User: Here are an Fe/B12 periplasmic-binding domain-containing protein from Paenibacillus and a minibinder designed against it.

Target: MALIRPLDSLVRVHSASHRTGAVLYHDLGLPVPLFVADTSDTAYHISVDRLPAVHASHYFLLSHELMQEGISATEQRVWGMLDTVERQHIHSVDAATWIGCYGPTGINGIVDQIAQALLA

Starting binder: SREERRRRLWSFLRDIERPARRAVARAYASGENSPTANRRRIRLIQLADRLERALPDDPELAARIRRYRRELRDPEALVRRAR

Predicted complex (target, then binder):
Amino acid sequence: MALIRPLDSLVRVHSASHRTGAVLYHDLGLPVPLFVADTSDTAYHISVDRLPAVHASHYFLLSHELMQEGISATEQRVWGMLDTVERQHIHSVDAATWIGCYGPTGINGIVDQIAQALLA
Amino acid sequence: SREERRRRLWSFLRDIERPARRAVARAYASGENSPTANRRRIRLIQLADRLERALPDDPELAARIRRYRRELRDPEALVRRAR
């Protein structure tokens, strides 16, 4: 399961050392991608073209859509890159909930958004 | 679409079920009741409950989610069935 954040021209791929990454990979025990499994860094920064090299079946994309009145050009390119790969699923999740919320209430919000994304 | 949702959920369950079964079976086979392993198990049960309640019109997928949740609720059964 990959946790990704589109930036201006790159995509940040988060590890278990990142606070929200730790919620997924330690608190929920979801599988961490091998691409970021052995790093002490909080993330790697890659081009959109390199996203298939992460080899994740599920990508949780941190989106600021509610704050930005739409999705960014980089986010659109992420969708275009991953939507063509039959065995890869991309889920847009609210970045404010996932990055800004810590503790038991924040983890419940992340669980709810995972469920909502899978059921969408 | 319903078929897209089914593929997403099937893929998600496939990827999490094996690691979760292994982690639960390992913790209980060693005789150690890790608080971290128990919290993780409870959160995965919570997620499975949420999915099942919202998916009334796919009986095959609902049955898989129910089986997975049942396995998480009874970790001793997972130890007996270890591959």
């Amino acid at each position: 399961m990959a946790l990704i954040r589109p930036l201006d021209s790159l995509v940040r791929v988060h590890s278990a050392s990142h606070r929200t990454g730790a919620v997924l990979y330690h608190d929920l025990g979801l599988p961490v991608p091998l691409f970021v499994a052995d790093t002490s860094d909080t993330a790697y920064h890659i081009s959109v073209d390199r996203l298939p090299a992460v080899h994740a079946s599920h990508y949780f994309l941190l989106s600021h859509e509610l704050m930005q009145e739409g999705i960014s050009a980089t986010e659109q390119r992420v969708w275009g890159m991953l939507d063509t790969v039959e065995r890869q699923h991309i889920h847009s999740v609210d970045a404010a909930t996932w990055i800004g919320c810590y503790g038991p209430t924040g983890i419940n919000g992340i669980v709810d958004q995972i469920a909502q994304a899978l059921l969408a | 679409s319903r078929e897209e949702r089914r593929r997403r959920l099937w893929s998600f369950l496939r990827d999490i079920e094996r690691p979760a079964r292994r982690a639960v079976a390992r913790a209980y086979a060693s005789g150690e009741n890790s608080p971290t392993a128990n919290r993780r198990r409870i959160r995965l049960i919570q997620l499975a409950d949420r999915l099942e309640r919202a998916l009334p019109d796919d009986p095959e997928l609902a049955a898989r989610i129910r089986r997975y949740r049942r396995e998480l609720r009874d970790p001793e059964a997972l130890v007996r069935r270890a591959r």

How does the binder sit?

Expert: All structures and outcomes here are predicted, not measured. The binder docks through its first two helices. On helix 1, F12 nestles among target M1, H58, I114 and L118, while R8 hydrogen-bonds to the target backbone at L118 and A120. On helix 2, L47 and L51 cover a hydrophobic stretch from target V111 to L119, R50 forms a salt bridge with target D112, and R40 bonds to the backbone of target H26. This is the initial template, the best design so far, on which mutations are made and judged.

User: What happens with R to I at position 8 and L to M at position 51?

Expert: The design ranks far worse. Isoleucine still touches target H89, but its side chain cannot donate arginine's hydrogen bonds to the target backbone. M51 keeps target L118 while losing A115 and L119. Either loss could matter.

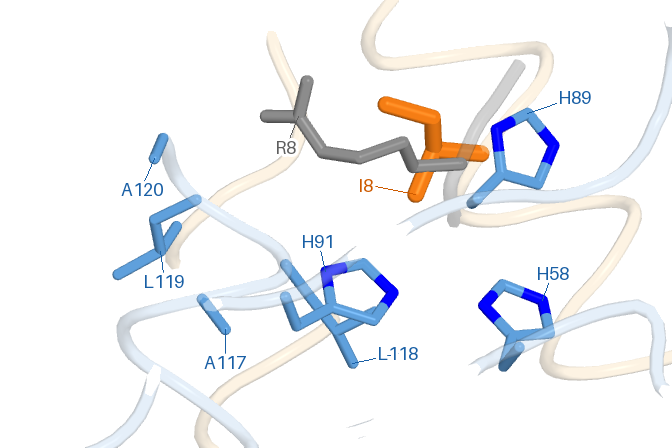
R to I at position 8 near target H89, L118 and A120, with the old side chain gray, the new one orange and target residues blue. Each close-up shows one of several predicted models, with close polar atoms joined by dashes; the text counts only contacts that most of the models share.

User: And Q to I at position 46 with L to I at position 51?

Expert: Predicted binding is reduced. Position 46 gives up a faint contact with target N108, and I51 only grazes target L118 and L119. Isoleucine branches nearer the backbone than leucine, so it may fit this patch less well.

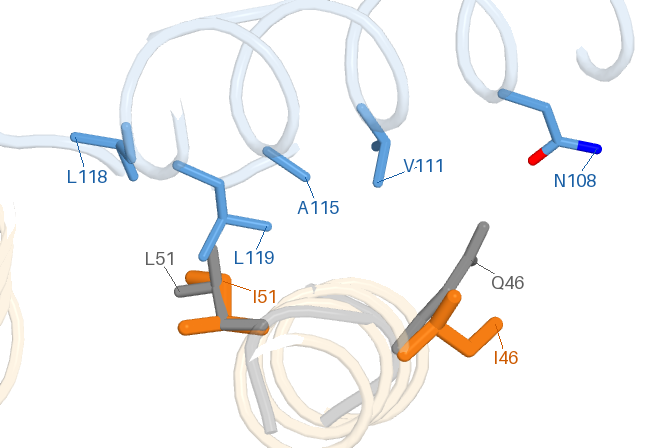
Q to I at position 46 and L to I at position 51, near target N108, A115 and L119.

User: What about L to F at position 9 and F to N at position 12?

Expert: These mutations are computed to be highly unfavorable, and no reliable binding arrangement emerges. L9 and F12 both lean on target L118 in the template. A small polar asparagine plausibly leaves the ring's hydrophobic site unfilled, though the added bulk at 9 may contribute.

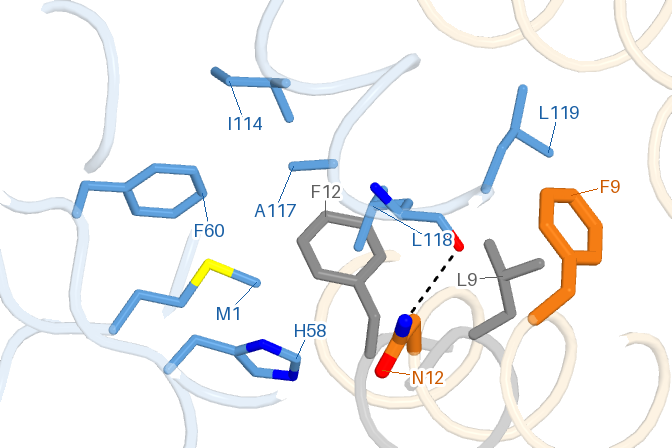
L to F at position 9 and F to N at position 12, near target H58, I114 and L118.

User: How do T to P at position 36 and L to Q at position 44 fare?

Expert: They are predicted to stabilize the complex, and this design becomes the template. L44 only brushes target L28, whereas the amide of Q44 hydrogen-bonds to its backbone. Binder F12 also gains target L30. Position 36 makes no lasting target contact either way, so the new bond is a likely explanation, but an indirect effect of proline remains possible.

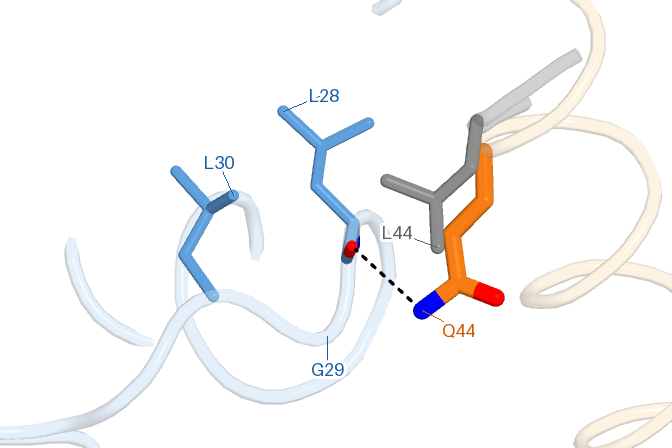
L to Q at position 44, beside target L28, G29 and L30.

User: What of L to F at position 9 with D to Q at position 15?

Expert: Predicted binding is greatly reduced. F9 meets target L118 as leucine does, but Q15 rests against target M1 and S57 without aspartate's hydrogen bond to S57. Binder R43 also loses a bond to target N108, suggesting a disturbance that reaches helix 2.

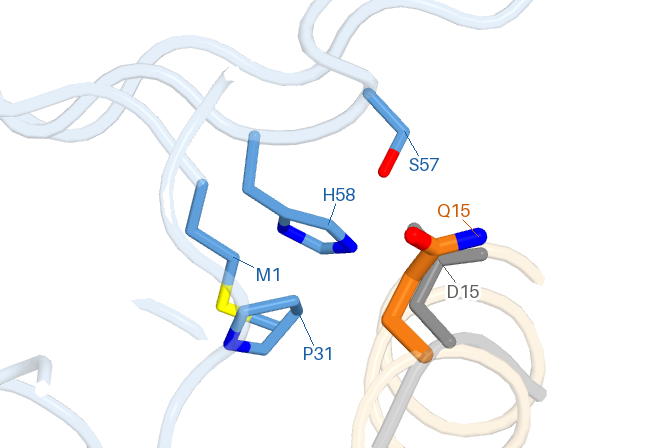
D to Q at position 15, near target M1 and S57.

User: Suppose it's S to N at position 11 and L to M at position 51?

Expert: That design ranks much worse. Serine's hydroxyl bonds to target H58, while the larger asparagine only skims it. M51 retains leucine's partners this time, but binder R8 shifts away from target H89 and L118. The lost serine bond is a suspect, without clearing methionine.

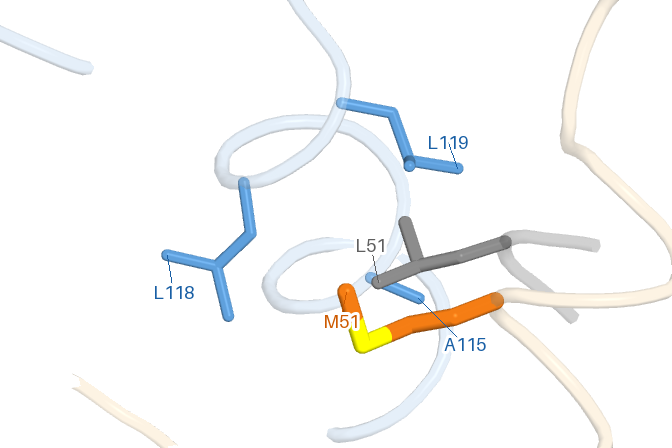
L to M at position 51, against target A115, L118 and L119.

User: How about F to I at position 12 and R to F at position 40?

Expert: The pair is predicted to destabilize the complex severely, leaving its geometry uncertain. Isoleucine lacks the broad ring that spans target M1, L30, H58, I114 and L118. Phenylalanine lacks arginine's hydrogen-bond donors for the backbone at target H26. Either could undermine docking.

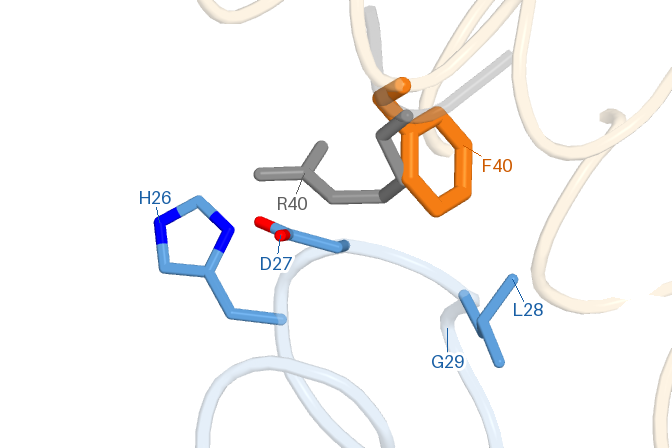
R to F at position 40, near target H26, D27 and G29.

User: What do L to Y at position 9 and R to K at position 50 do?

Expert: They are predicted to be very harmful. K50 preserves the salt bridge to target D112, but Y9 contacts target L119 instead of L118, and binder F12 loses target L30. An aromatic ring at 9 may crowd the interface, although that mutation never appears alone.

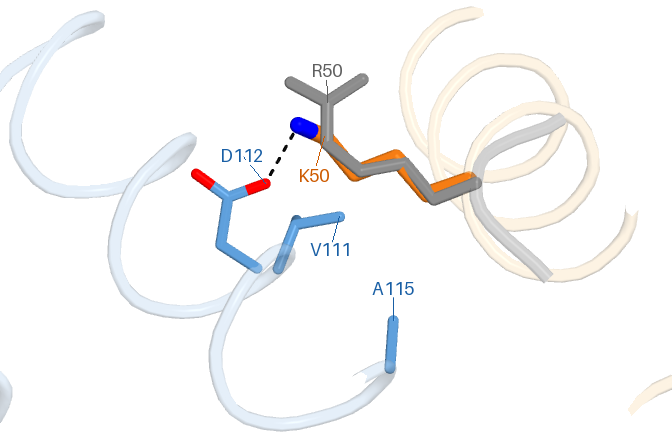
R to K at position 50, near target V111 and D112.

User: And A to V at position 37 with V to A at position 79?

Expert: Predicted binding is essentially unchanged, and the template stays. Neither position engages the target before or after, which probably explains the tolerance.

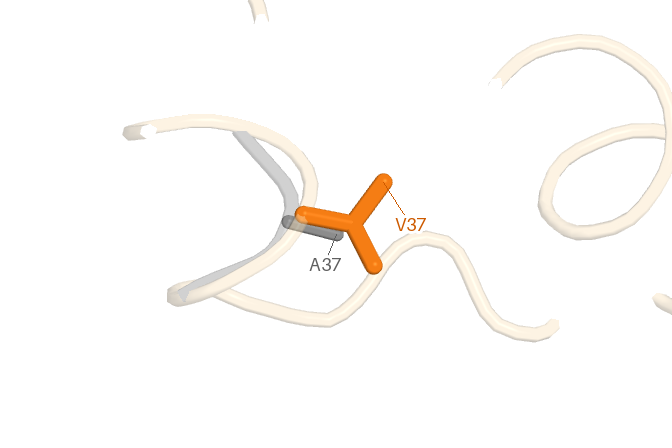
A to V at position 37, with no target residue near enough to show.

User: What comes of R to M at position 7 and L to F at position 55?

Expert: The combination is computed to be strongly unfavorable. Position 7 grazes target H89 either way, and F55 makes fuller contact with target L119 than leucine does. However, binder F12 loses target L30 and binder L47 loses target I114, so bulk at the edge may unseat the center.

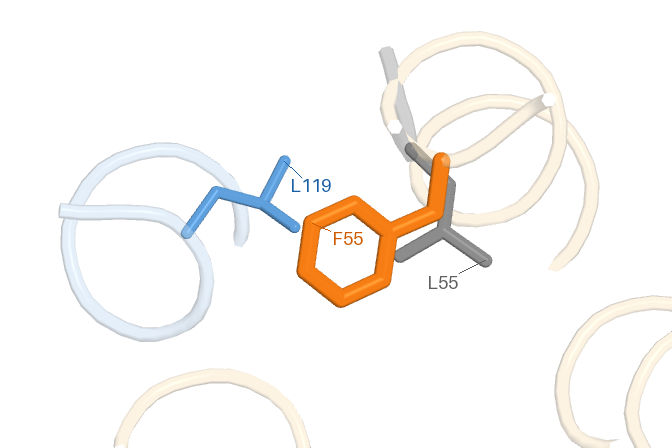
L to F at position 55, beside target L119.

User: How does R to V at position 39 with R to S at position 50 compare?

Expert: It ranks worse. Position 39 stays at the fringe of target D27. S50 hydrogen-bonds to target D112, but a neutral hydroxyl cannot replace the salt bridge's charge attraction. That may be the cost, along with lost hydrophobic contacts at binder L9, F12 and L47.

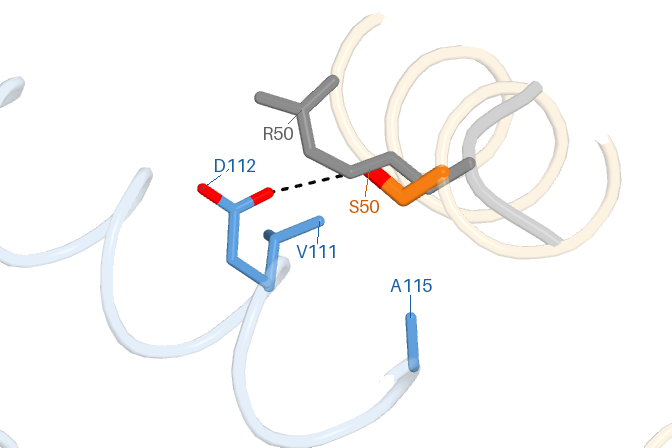
R to S at position 50, near target D112 and A115.

User: What about R to H at position 40 and Q to S at position 46?

Expert: Predicted binding is sharply reduced. H40 keeps the backbone bond to target H26 but loses G29. In the template, Q46 bonds to target N108 and lies against V111, and serine seems too short to do either well. A new salt bridge from binder R39 to target D27 does not compensate.

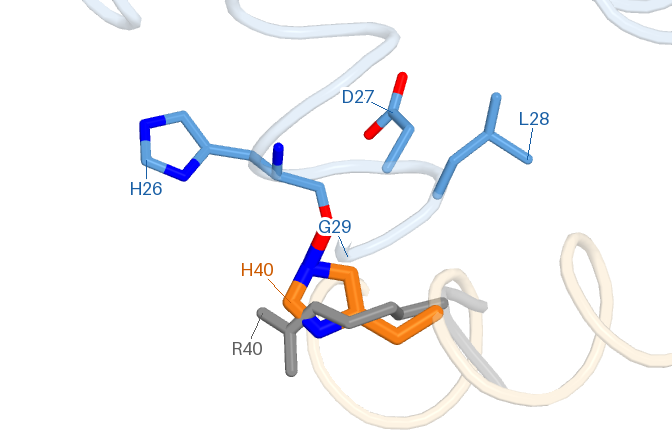
R to H at position 40, near target H26, D27 and G29.

User: And R to Q at position 43 with L to F at position 47?

Expert: This design ranks far worse. R43 lies along target L28 and I107 and bonds to N108, while the shorter glutamine only skims D27 and L28. F47 retains target V111 but loses I114 and A115. Binder Q46 and L51 lose contacts too, suggesting that helix 2 sits less snugly.

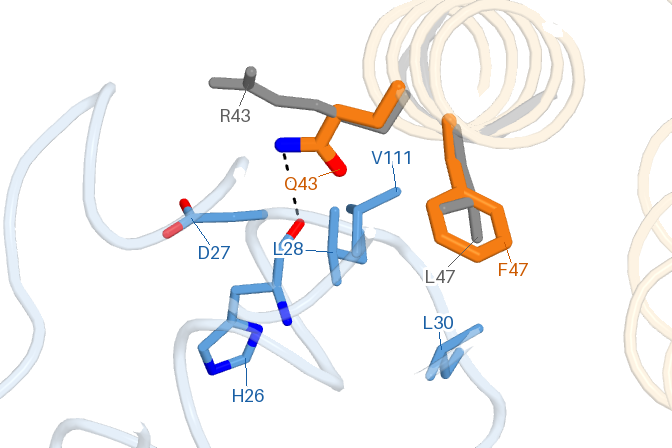
R to Q at position 43 and L to F at position 47, near target L28 and V111, with the old binder overlaid on the new pose.

User: What happens with R to P at position 40 and Q to E at position 44?

Expert: They are predicted to destabilize the complex greatly, and the binder's placement is unreliable. Both original side chains bond to the target backbone, at H26 and L28. Proline can disrupt a helix, and charged glutamate lacks glutamine's donor group, so both bonds are probably at risk.

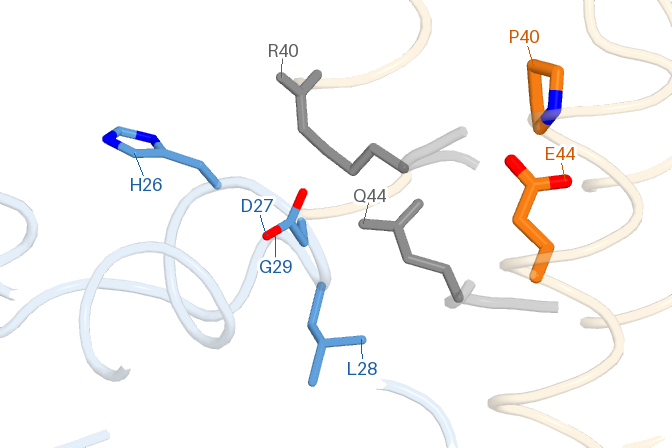
R to P at position 40 and Q to E at position 44, near target H26 and L28, with the variant overlaid on the earlier pose.

User: What of R to W at position 8 and L to M at position 47?

Expert: These are predicted to be very harmful, with no trustworthy docking to inspect. Rigid tryptophan is unlikely to reproduce arginine's bonds to target L118 and A120, and flexible methionine may fit target V111, I114 and A115 less neatly than leucine.

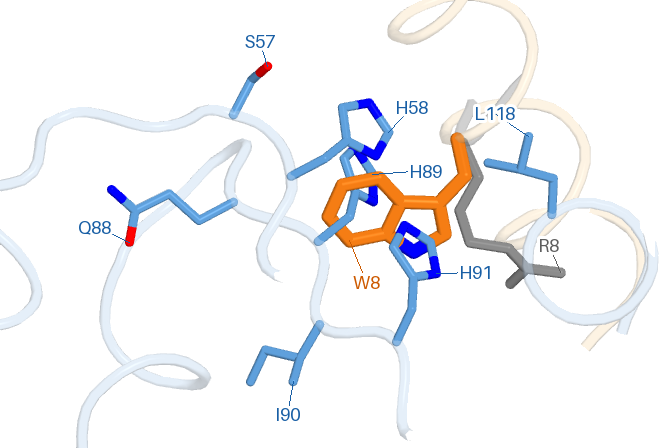
R to W at position 8, near target H89, H91 and L118, with the variant overlaid on the earlier pose.

User: How about R to L at position 21 and A to G at position 54?

Expert: Predicted binding is improved, and this design becomes the template. Position 21 has no lasting target contact, and position 54 grazes target L119 before and after. Binder L55 now settles against L119, but it also does so in the neutral design mutated at 37 and 79, so the contacts don't really explain the gain.

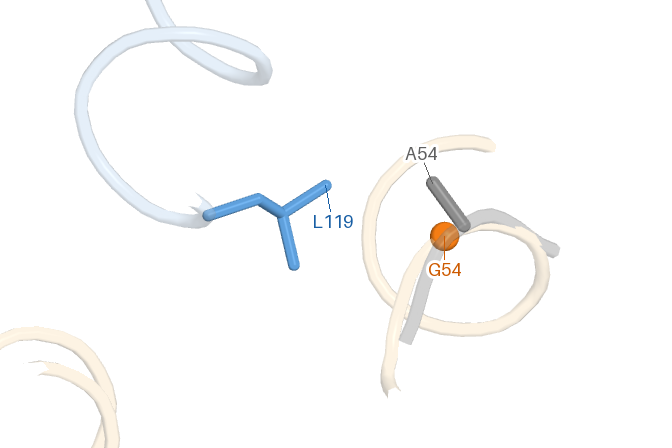
A to G at position 54, beside target L119.

User: Which design is best overall, and what does this target want?

Expert: The latest template ranks far better than the start, with a confidently predicted interface. It carries R to L at position 21, T to P at 36, L to Q at 44 and A to G at 54.

Final binder: SREERRRRLWSFLRDIERPALRAVARAYASGENSPPANRRRIRQIQLADRLERGLPDDPELAARIRRYRRELRDPEALVRRAR

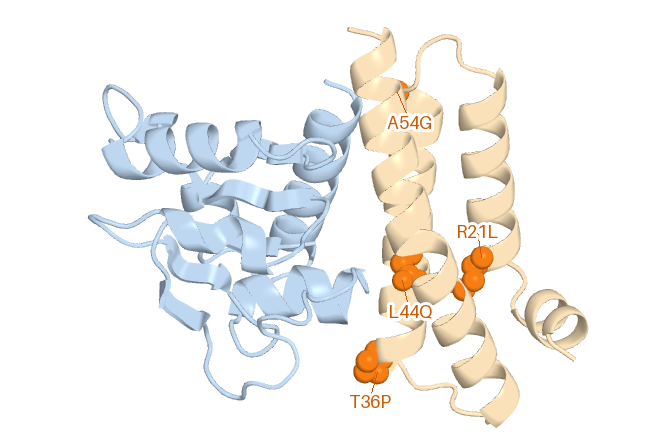
The whole final complex, with the target pale blue, the binder pale orange and side chains that differ from the start as orange spheres.

Because the mutations come in pairs, each position's role is inferred. The predictions favor a hydrophobic center, with phenylalanine at binder position 12 against target M1, L30, H58 and L118, and leucines at 9, 47, 51 and 55 along the target's V111 to L119 stretch.

Around it, they favor polar side chains of the right reach. Binder R8, R40 and Q44 bond to the target backbone, S11 and D15 to target H58 and S57, and R43 and Q46 to target N108, while R50 pairs with target D112. They argue against replacing those leucines with aromatics, methionine or isoleucine, shrinking F12, or removing the surrounding hydrogen bonds and salt bridge.